Redesigning a minibinder against a Vibrionaceae DUF1963 domain-containing protein

The target was a DUF1963 domain-containing protein from Vibrionaceae, or possibly one domain of it: MYISLSKNDAVSFSYIGGKPMLPTDVRIPVHPDSGSQMTFFFQVLLPEWHKWAGKLISVFCVTDDFVLDRILPEMVVYNESGYNVDSDCIQFKQDFFKIIVSNIKQCTIKDEYKEVLRYQSLEISSCEANSFGFIGKKPKWLVGDESPLTLDGEAFFDFLFQINIDLYFPKLESAPKQKTENFEESSGIRDSYIDDYSLFAGNAVYFFGEKDSELVYMVSQS

The starting minibinder was: RVPFAEVHEKALDLDEDDLVEFMADQFRENRDEAYALFDFFRRIVRRKGIDLSDEEIKAIARR

The two are predicted to dock like this:
């Protein structure tokens, strides 16, 4: 089943931008140094036929201090399949990027959140056109199988969902400009004037979770 | 905006010499996304087994 941009204004628990839904006692993630709120990018509710039915997966990233090696949401890369992941590897990459697993029944909209990205509703569809991503039994690998097997040598990962290589996230006018490399100048970094954030830098991204710990491991391919 | 799906498909079919010229063209056409193109192309170079360092890719971006 594909995750697609909705063509109507129907209420959905899966969406890009707007305000996140989180449990009352869960705080919006913040920049570790400045304490400013992280940008909420999207949330996906896993459907009733999925092993993780009723779990809401939400993604946050720092966007006001966008330095490639610090805030590109990437985890340890193995370039193979059937490997073990240490939980420490997941945790070390989440200072500037957060994946939160919640039970939808416990979630409410965080009205205090200041919107950064334009709201776009998501729906689950059999149609691939205009797709944001995919939920299924197996990943649709871009180049080859890089599925993890176990967490901490014991627990097994489940495939949750994947997102497409071609994703941009339209920002509101008030949102900070994304930083980019400036290889033509000695400074090396400058503002991007594109009206979007490019969170995953041209990667297809695959989300795997371990059900008991609710730790989520992310694989990027391009 | 970089059309990454199309760029990916084209890059996979190119040999090293053609890929170098293609990278240079993409960097020139998409200056606002230079860091994204750099990360994308260094991964492609590694998957194809091409012997280009990160510094050589940055030099291509400066062309």
């Amino acid at each position: 089943m594909y995750i697609s941009l909705s063509k109507n204004d129907a209420v959905s628990f899966s969406y890009i931008g707007g305000k996140p839904m989180l449990p009352t006692d869960v705080r919006i993630p913040v920049h570790p140094d400045s304490g400013s709120q992280m940008t909420f990018f999207f949330q996906v509710l896993l459907p009733e036929w999925h092993k993780w039915a009723g779990k809401l997966i939400s993604v946050f990233c720092v966007t006001d201090d966008f330095v490639l090696d610090r805030i590109l949401p990437e985890m340890v890369v193995y370039n193979e399949s059937g490997y073990n992941v240490d939980s420490d590897c997941i945790q070390f990459k989440q200072d500037f990027f957060k994946i939160i697993v919640s039970n939808i029944k416990q979630c409410t909209i965080k009205d205090e959140y200041k919107e950064v990205l334009r709201y776009q509703s998501l729906e689950i569809s059999s149609c691939e056109a205009n797709s944001f991503g995919f939920i299924g039994k197996k990943p649709k690998w871009l180049v080859g199988d890089e599925s993890p097997l176990t967490l901490d040598g014991e627990a097994f990962f489940d495939f949750l969902f994947q997102i497409n290589i071609d994703l941009y996230f339209p920002k509101l006018e008030s949102a900070p400009k994304q930083k980019t490399e400036n290889f033509e100048e000695s400074s090396g970094i400058r503002d991007s004037y594109i009206d979007d954030y490019s969170l995953f830098a041209g990667n297809a991204v695959y989300f795997f979770g371990e059900k008991d710990s609710e730790l989520v491991y992310m694989v990027s391919q391009s | 905006r970089v059309p990454f799906a199309e760029v990916h498909e084209k890059a996979l079919d190119l040999d090293e010499d053609d890929l170098v010229e293609f990278m240079a063209d993409q960097f020139r056409e998409n200056r606002d996304e230079a860091y994204a193109l750099f990360d994308f192309f260094r991964r492609i170079v590694r998957r194809k087994g091409i012997d280009l360092s990160d510094e050589e890719i940055k030099a291509i971006a400066r062309r």

All structures and effects on binding were computed, not measured.

The first step was A5→D + D39→I + R47→T + R62→F. Binder A5, R47 and R62 had backbone hydrogen bonds with target D166, S222 and F183, respectively, and binder D39 hydrogen-bonded to target N203. The result was a far poorer predicted binder and was dropped. It could not be placed reliably on the target, so no contacts explain the loss.

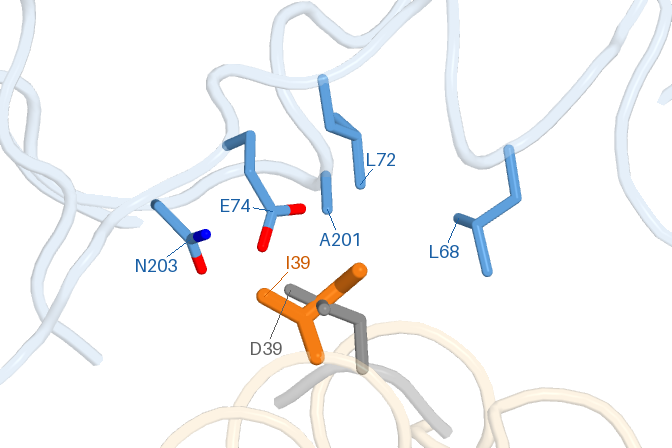
Binder D39→I near target L72, E74 and N203, with the old side chain gray, the new one orange and target residues blue. These views use one predicted model apiece and draw its polar contacts as dashes; the discussion ignores those that don't recur across predictions.

Next came P3→R + K58→R. Binder P3, in the opening loop, grazed target D166, and binder K58, in helix 4, rested against target F183. The calculation favored the pair, which became the best design so far. Binder R3 hydrogen-bonded to target Y168, while R58 stayed on target F183 and added a salt bridge to target E181. Either new polar contact could account for the gain.

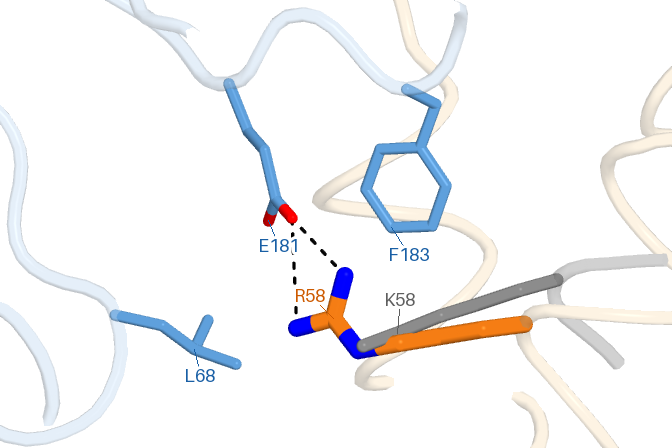
Binder K58→R beside target L68, E181 and F183.

The third step was L12→F + A36→E. In the binder, L12 of helix 1 had no lasting contact with the target, and A36 of helix 3 sat against target A201. This was predicted to be helpful, and both changes were kept. Binder F12 remained uninvolved, but E36 still met target A201 and also hydrogen-bonded to target S198. A carboxylate suits a serine hydroxyl, making this the likelier cause, though it was not tested alone.

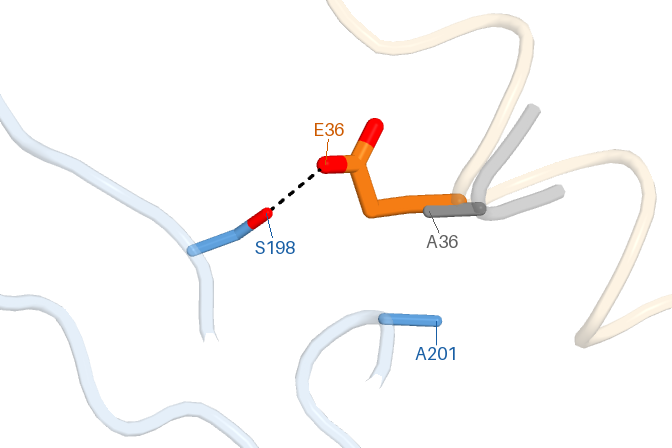
Binder A36→E with target S198 and A201.

In A5→L + R46→K, the binder's helix 1 alanine had a backbone hydrogen bond to target D166, and its helix 3 arginine had no settled partner. The pair was predicted to be harmless but no improvement, and was not kept. The leucine preserved the bond and reached target I165, and the lysine lay against target Y78. Evidently, extra contact need not bring a net gain.

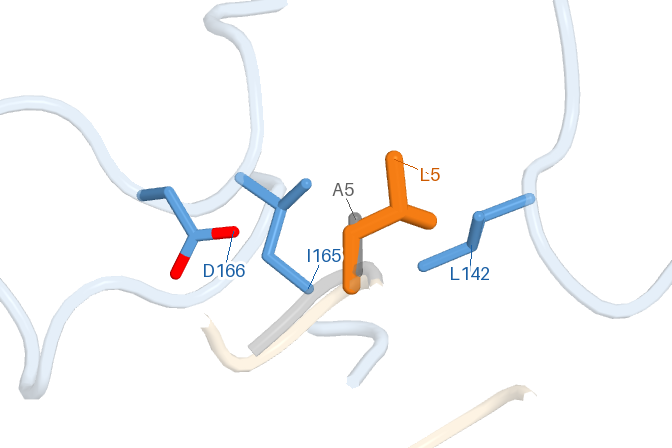
Binder A5→L near target L142, I165 and D166.

The fifth step tried R1→V + F4→W. Binder R1 lay on target Y168 and formed a salt bridge with target D196, while binder F4 touched target I165 and had a backbone hydrogen bond to target D166. The calculation strongly disfavored this version, and it was discarded. Valine held no contact, tryptophan only brushed target D166, and binder A5 also lost its backbone bond. Lost charge, added bulk or both may have unseated this end of the binder.

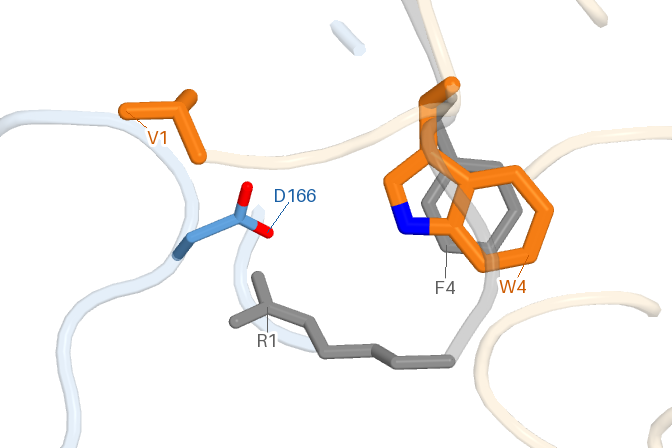
Binder R1→V + F4→W near target D166, with the old binder overlaid on the new pose.

The sixth step combined A5→L + H8→R + Y35→F + R46→K. Binder H8, in helix 1, skimmed target V143 and S222, and binder Y35, in helix 3, touched target F66; the other two sat as before. This gave a better predicted binder, and all four changes were carried forward. Binder R8 settled against target L142 and S222, and binder F35 nestled among target F66, L68, L72 and A201, a nonpolar patch that plausibly prefers a ring without a hydroxyl. Binder L5 and K46 repeated the contacts that had earlier made no difference, so the gain probably required the change at 8, at 35 or at both.

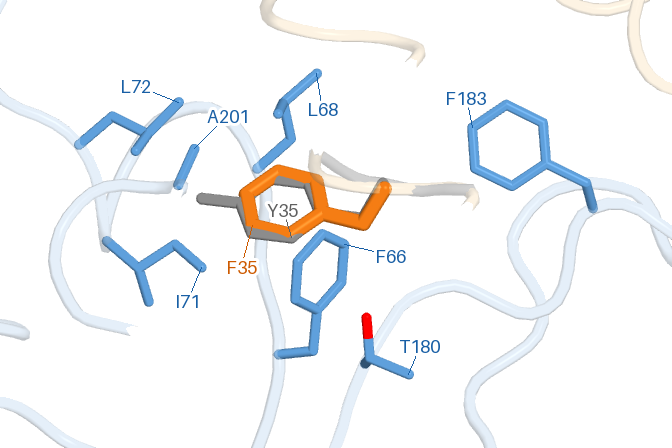
Binder Y35→F among target F66, L68, L72 and A201.

Then came E33→K + A61→V. Binder E33, in the loop before helix 3, hydrogen-bonded to target Y168 and touched target I194, and binder A61, in helix 4, met target F183. The changes were predicted to be harmful and were set aside. Lysine still bonded to target Y168 and valine still met target F183, but the contact at target I194 went, as did binder L5's backbone bond. The reversed charge or the extra bulk may have shifted the binder.

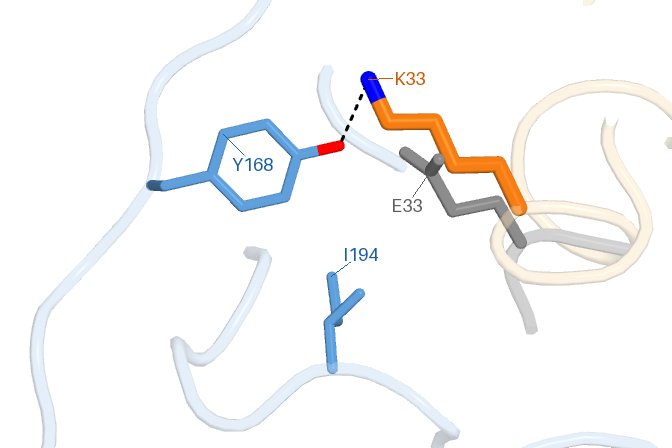
Binder E33→K beside target Y168 and I194.

The eighth step was R1→F + E36→K + K46→V + R47→L. Binder R1 and R47 formed salt bridges with target D196 and E146, binder E36 bonded to target S198, and binder K46 and R47 both leaned on target Y78. A much poorer predicted binder resulted, leaving the best design so far unchanged. Phenylalanine touched target Y168, lysine bonded to target Y168 and S198, and valine and leucine stayed on target Y78. Both salt bridges were gone, however, suggesting that nonpolar contact could not replace charge pairing here.

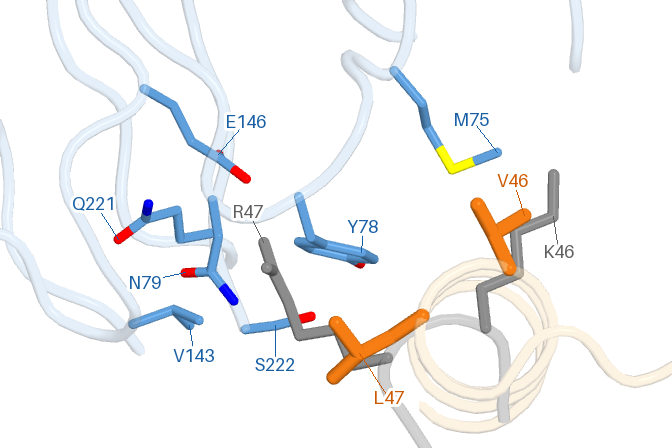
Binder R47→L + K46→V around target Y78, V143 and E146.

With R31→D + D39→F, the binder residues replaced were a loop arginine with a backbone hydrogen bond to target R190 and a helix 3 aspartate bonded to target N203. The pair was predicted to be very harmful and was rejected. Binder D31 kept the backbone bond, although neighbouring D32 lost its own. Binder F39 spread over target L72, E74, A201 and N203, perhaps covering polar groups while offering them no hydrogen bond.

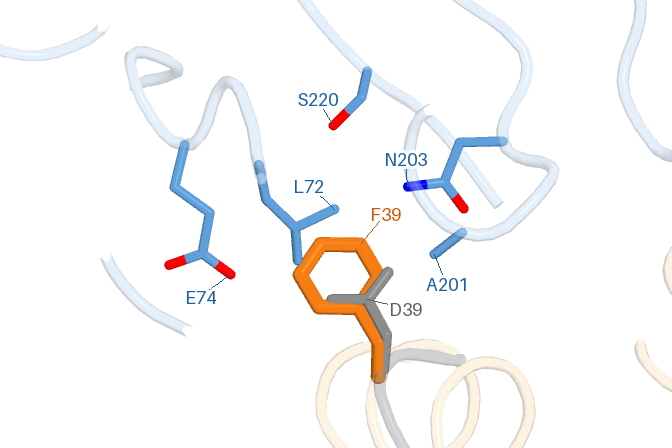
Binder D39→F among target L72, E74, A201 and N203.

The tenth step made R1→N + R8→M + E33→W + R42→L. In that order, the old side chains had paired with target D196, rested on target L142 and S222, bonded to target Y168, and touched target L68. The set was heavily disfavored by the calculation and was dropped. Methionine kept both neighbours, but asparagine lost the salt bridge, tryptophan met target Y168 without a hydrogen bond, and leucine found no steady partner. Those three losses seem the likelier explanation.

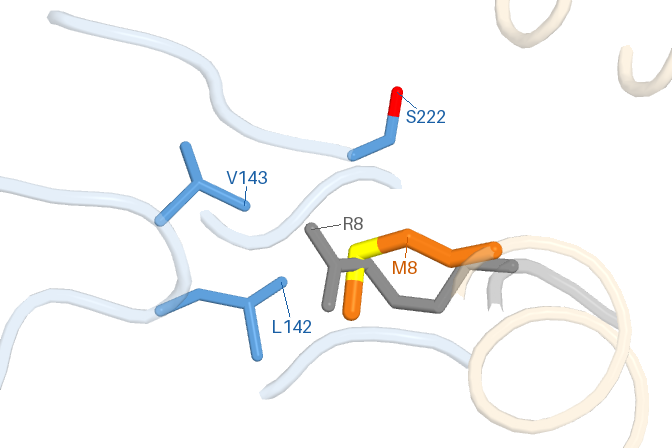
Binder R8→M near target L142, V143 and S222.

F35→Y + E36→A followed, restoring two starting residues. Binder F35 had occupied the nonpolar patch, and E36 had bonded to target S198. The reversion was a poorer predicted binder and was not adopted. Tyrosine traded target L72 for the more polar T180, and alanine touched only target A201. This supports the earlier reading of these two positions without separating their contributions.

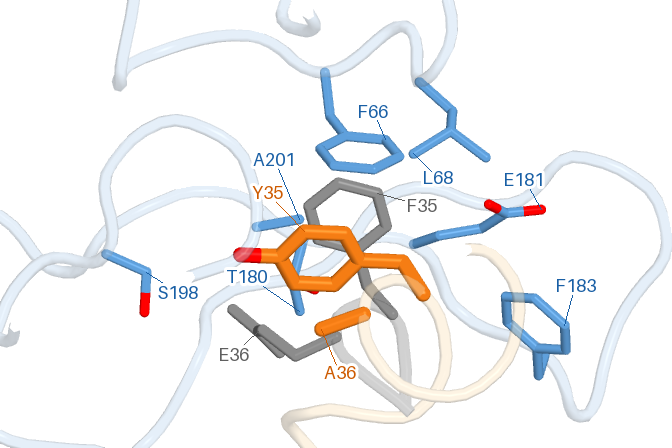
Binder F35→Y + E36→A with target F66, L68, T180, S198 and A201.

The twelfth step was R1→K + R3→P. Binder R1 engaged target Y168 and D196, whereas binder R3 by now only grazed target D166. The calculation disfavored the changes, so both arginines stayed. Neither new residue held on to the target, and binder L5 lost its backbone bond. Lysine lacks arginine's flat, multiply bonding tip, and proline restricts the backbone, so either could have loosened this loop.

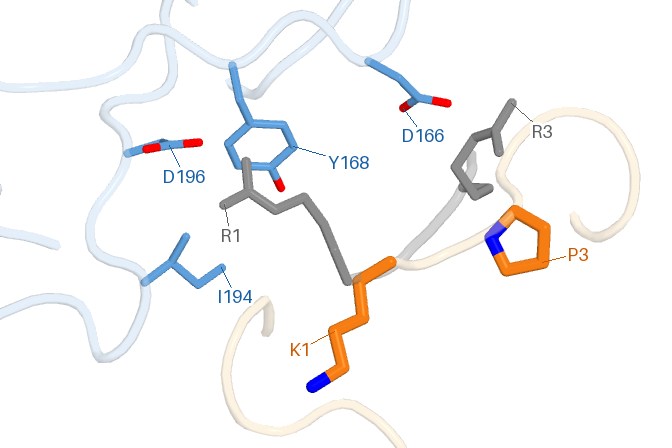
Binder R1→K + R3→P near target D166, Y168, I194 and D196.

Next was R1→K + R8→Q + F35→W + E36→I, replacing binder residues that met target D196, L142, the patch around F66, and S198, respectively. This was predicted to be markedly harmful and was discarded. Lysine did keep the salt bridge this time, so the trouble probably lay elsewhere. Glutamine bonded to the backbone of target S222 but left target L142, tryptophan exchanged target L72 for T180 and F183, and isoleucine could not bond to target S198. Like tyrosine, tryptophan may fit the patch less well than phenylalanine.

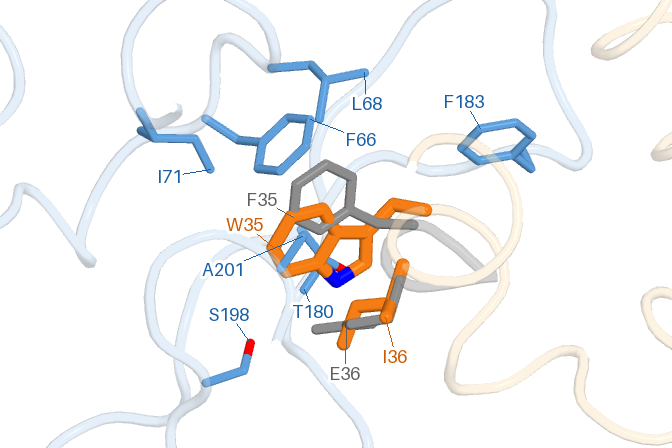
Binder F35→W + E36→I with target F66, L68, T180, F183, S198 and A201.

The fourteenth step was R43→N + R47→S, both in helix 3. Binder R43 hydrogen-bonded to the backbone of target S220, and binder R47 lay against target Y78 and V143 while pairing with target E146. The outcome was a far poorer predicted binder, which was not kept. Asparagine scarcely reached the target, serine made only a backbone hydrogen bond with target N79, and binder R1 lost its salt bridge too. Long, positively charged side chains appear to suit this stretch.

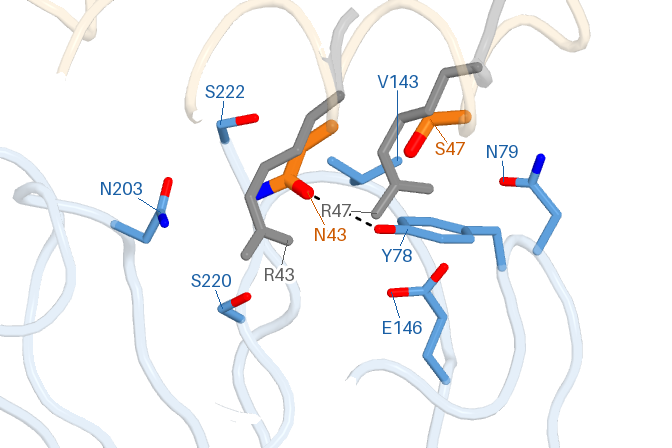
Binder R47→S + R43→N around target Y78, N79, V143, E146 and S220.

Another step tried R1→W + E33→Y + F38→N + R43→T. Binder F38, in helix 3, lay against target L68 and F183, while the other three made their polar contacts with target D196, Y168 and S220. The combination was disfavored by the calculation and was dropped. Both new aromatics touched target Y168 but made no polar bonds, asparagine retained only target F183, and threonine hardly made contact. Lost polar bonds and thinner nonpolar packing could each have contributed.

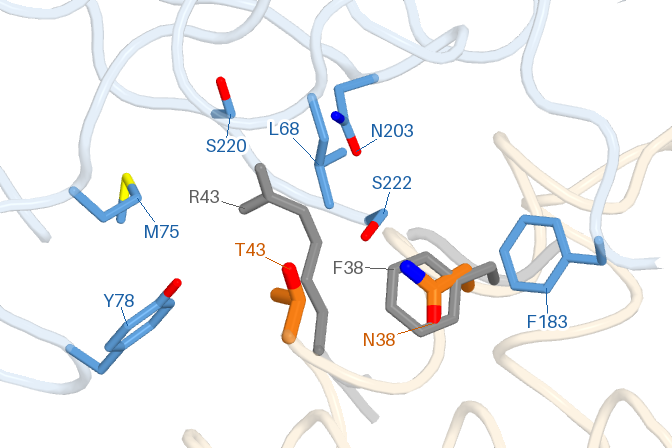
Binder R43→T + F38→N near target L68, Y78, F183, S220 and S222.

The best design overall came from the sixth step and carried P3→R + A5→L + H8→R + L12→F + Y35→F + A36→E + R46→K + K58→R. It was a far better predicted binder than the start, with a confidently modelled interface.

Its sequence was: RVRFLEVREKAFDLDEDDLVEFMADQFRENRDEAFELFDFFRRIVKRKGIDLSDEEIRAIARR

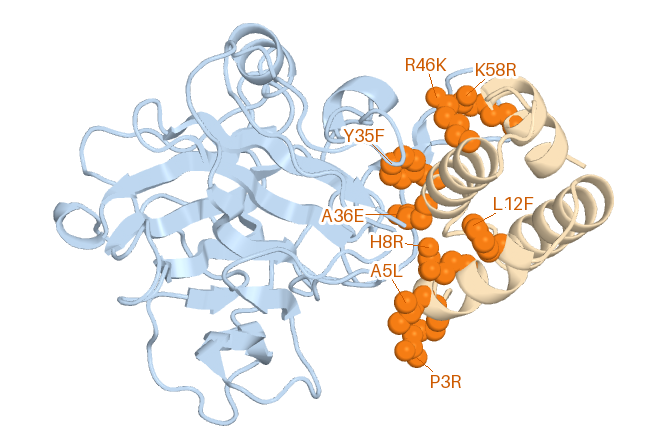
The final complex, with the target pale blue, the binder pale orange and side chains that differ from the start as orange spheres.

The predictions favored a binder whose helix 3 set nonpolar packing beside specific polar bonds. That meant phenylalanines at binder 35 and 38 against target F66, L68, L72 and F183, and acidic hydrogen-bond acceptors at binder 33, 36 and 39 for target Y168, S198 and N203. Around them, the favored design had arginines at 1, 47 and 58 pairing with target D196, E146 and E181, and at 8 and 43 reaching target L142 and S220. Nonpolar binder residues 4 and 5 covered target I165 while keeping backbone bonds to target D166.

Because changes always came in groups, each of these preferences is an inference. Taken together, the predictions argued against swapping the charged contacts for nonpolar or short side chains, reversing the charges at binder 33 or 36, and enlarging the rings at binder 4 or 35.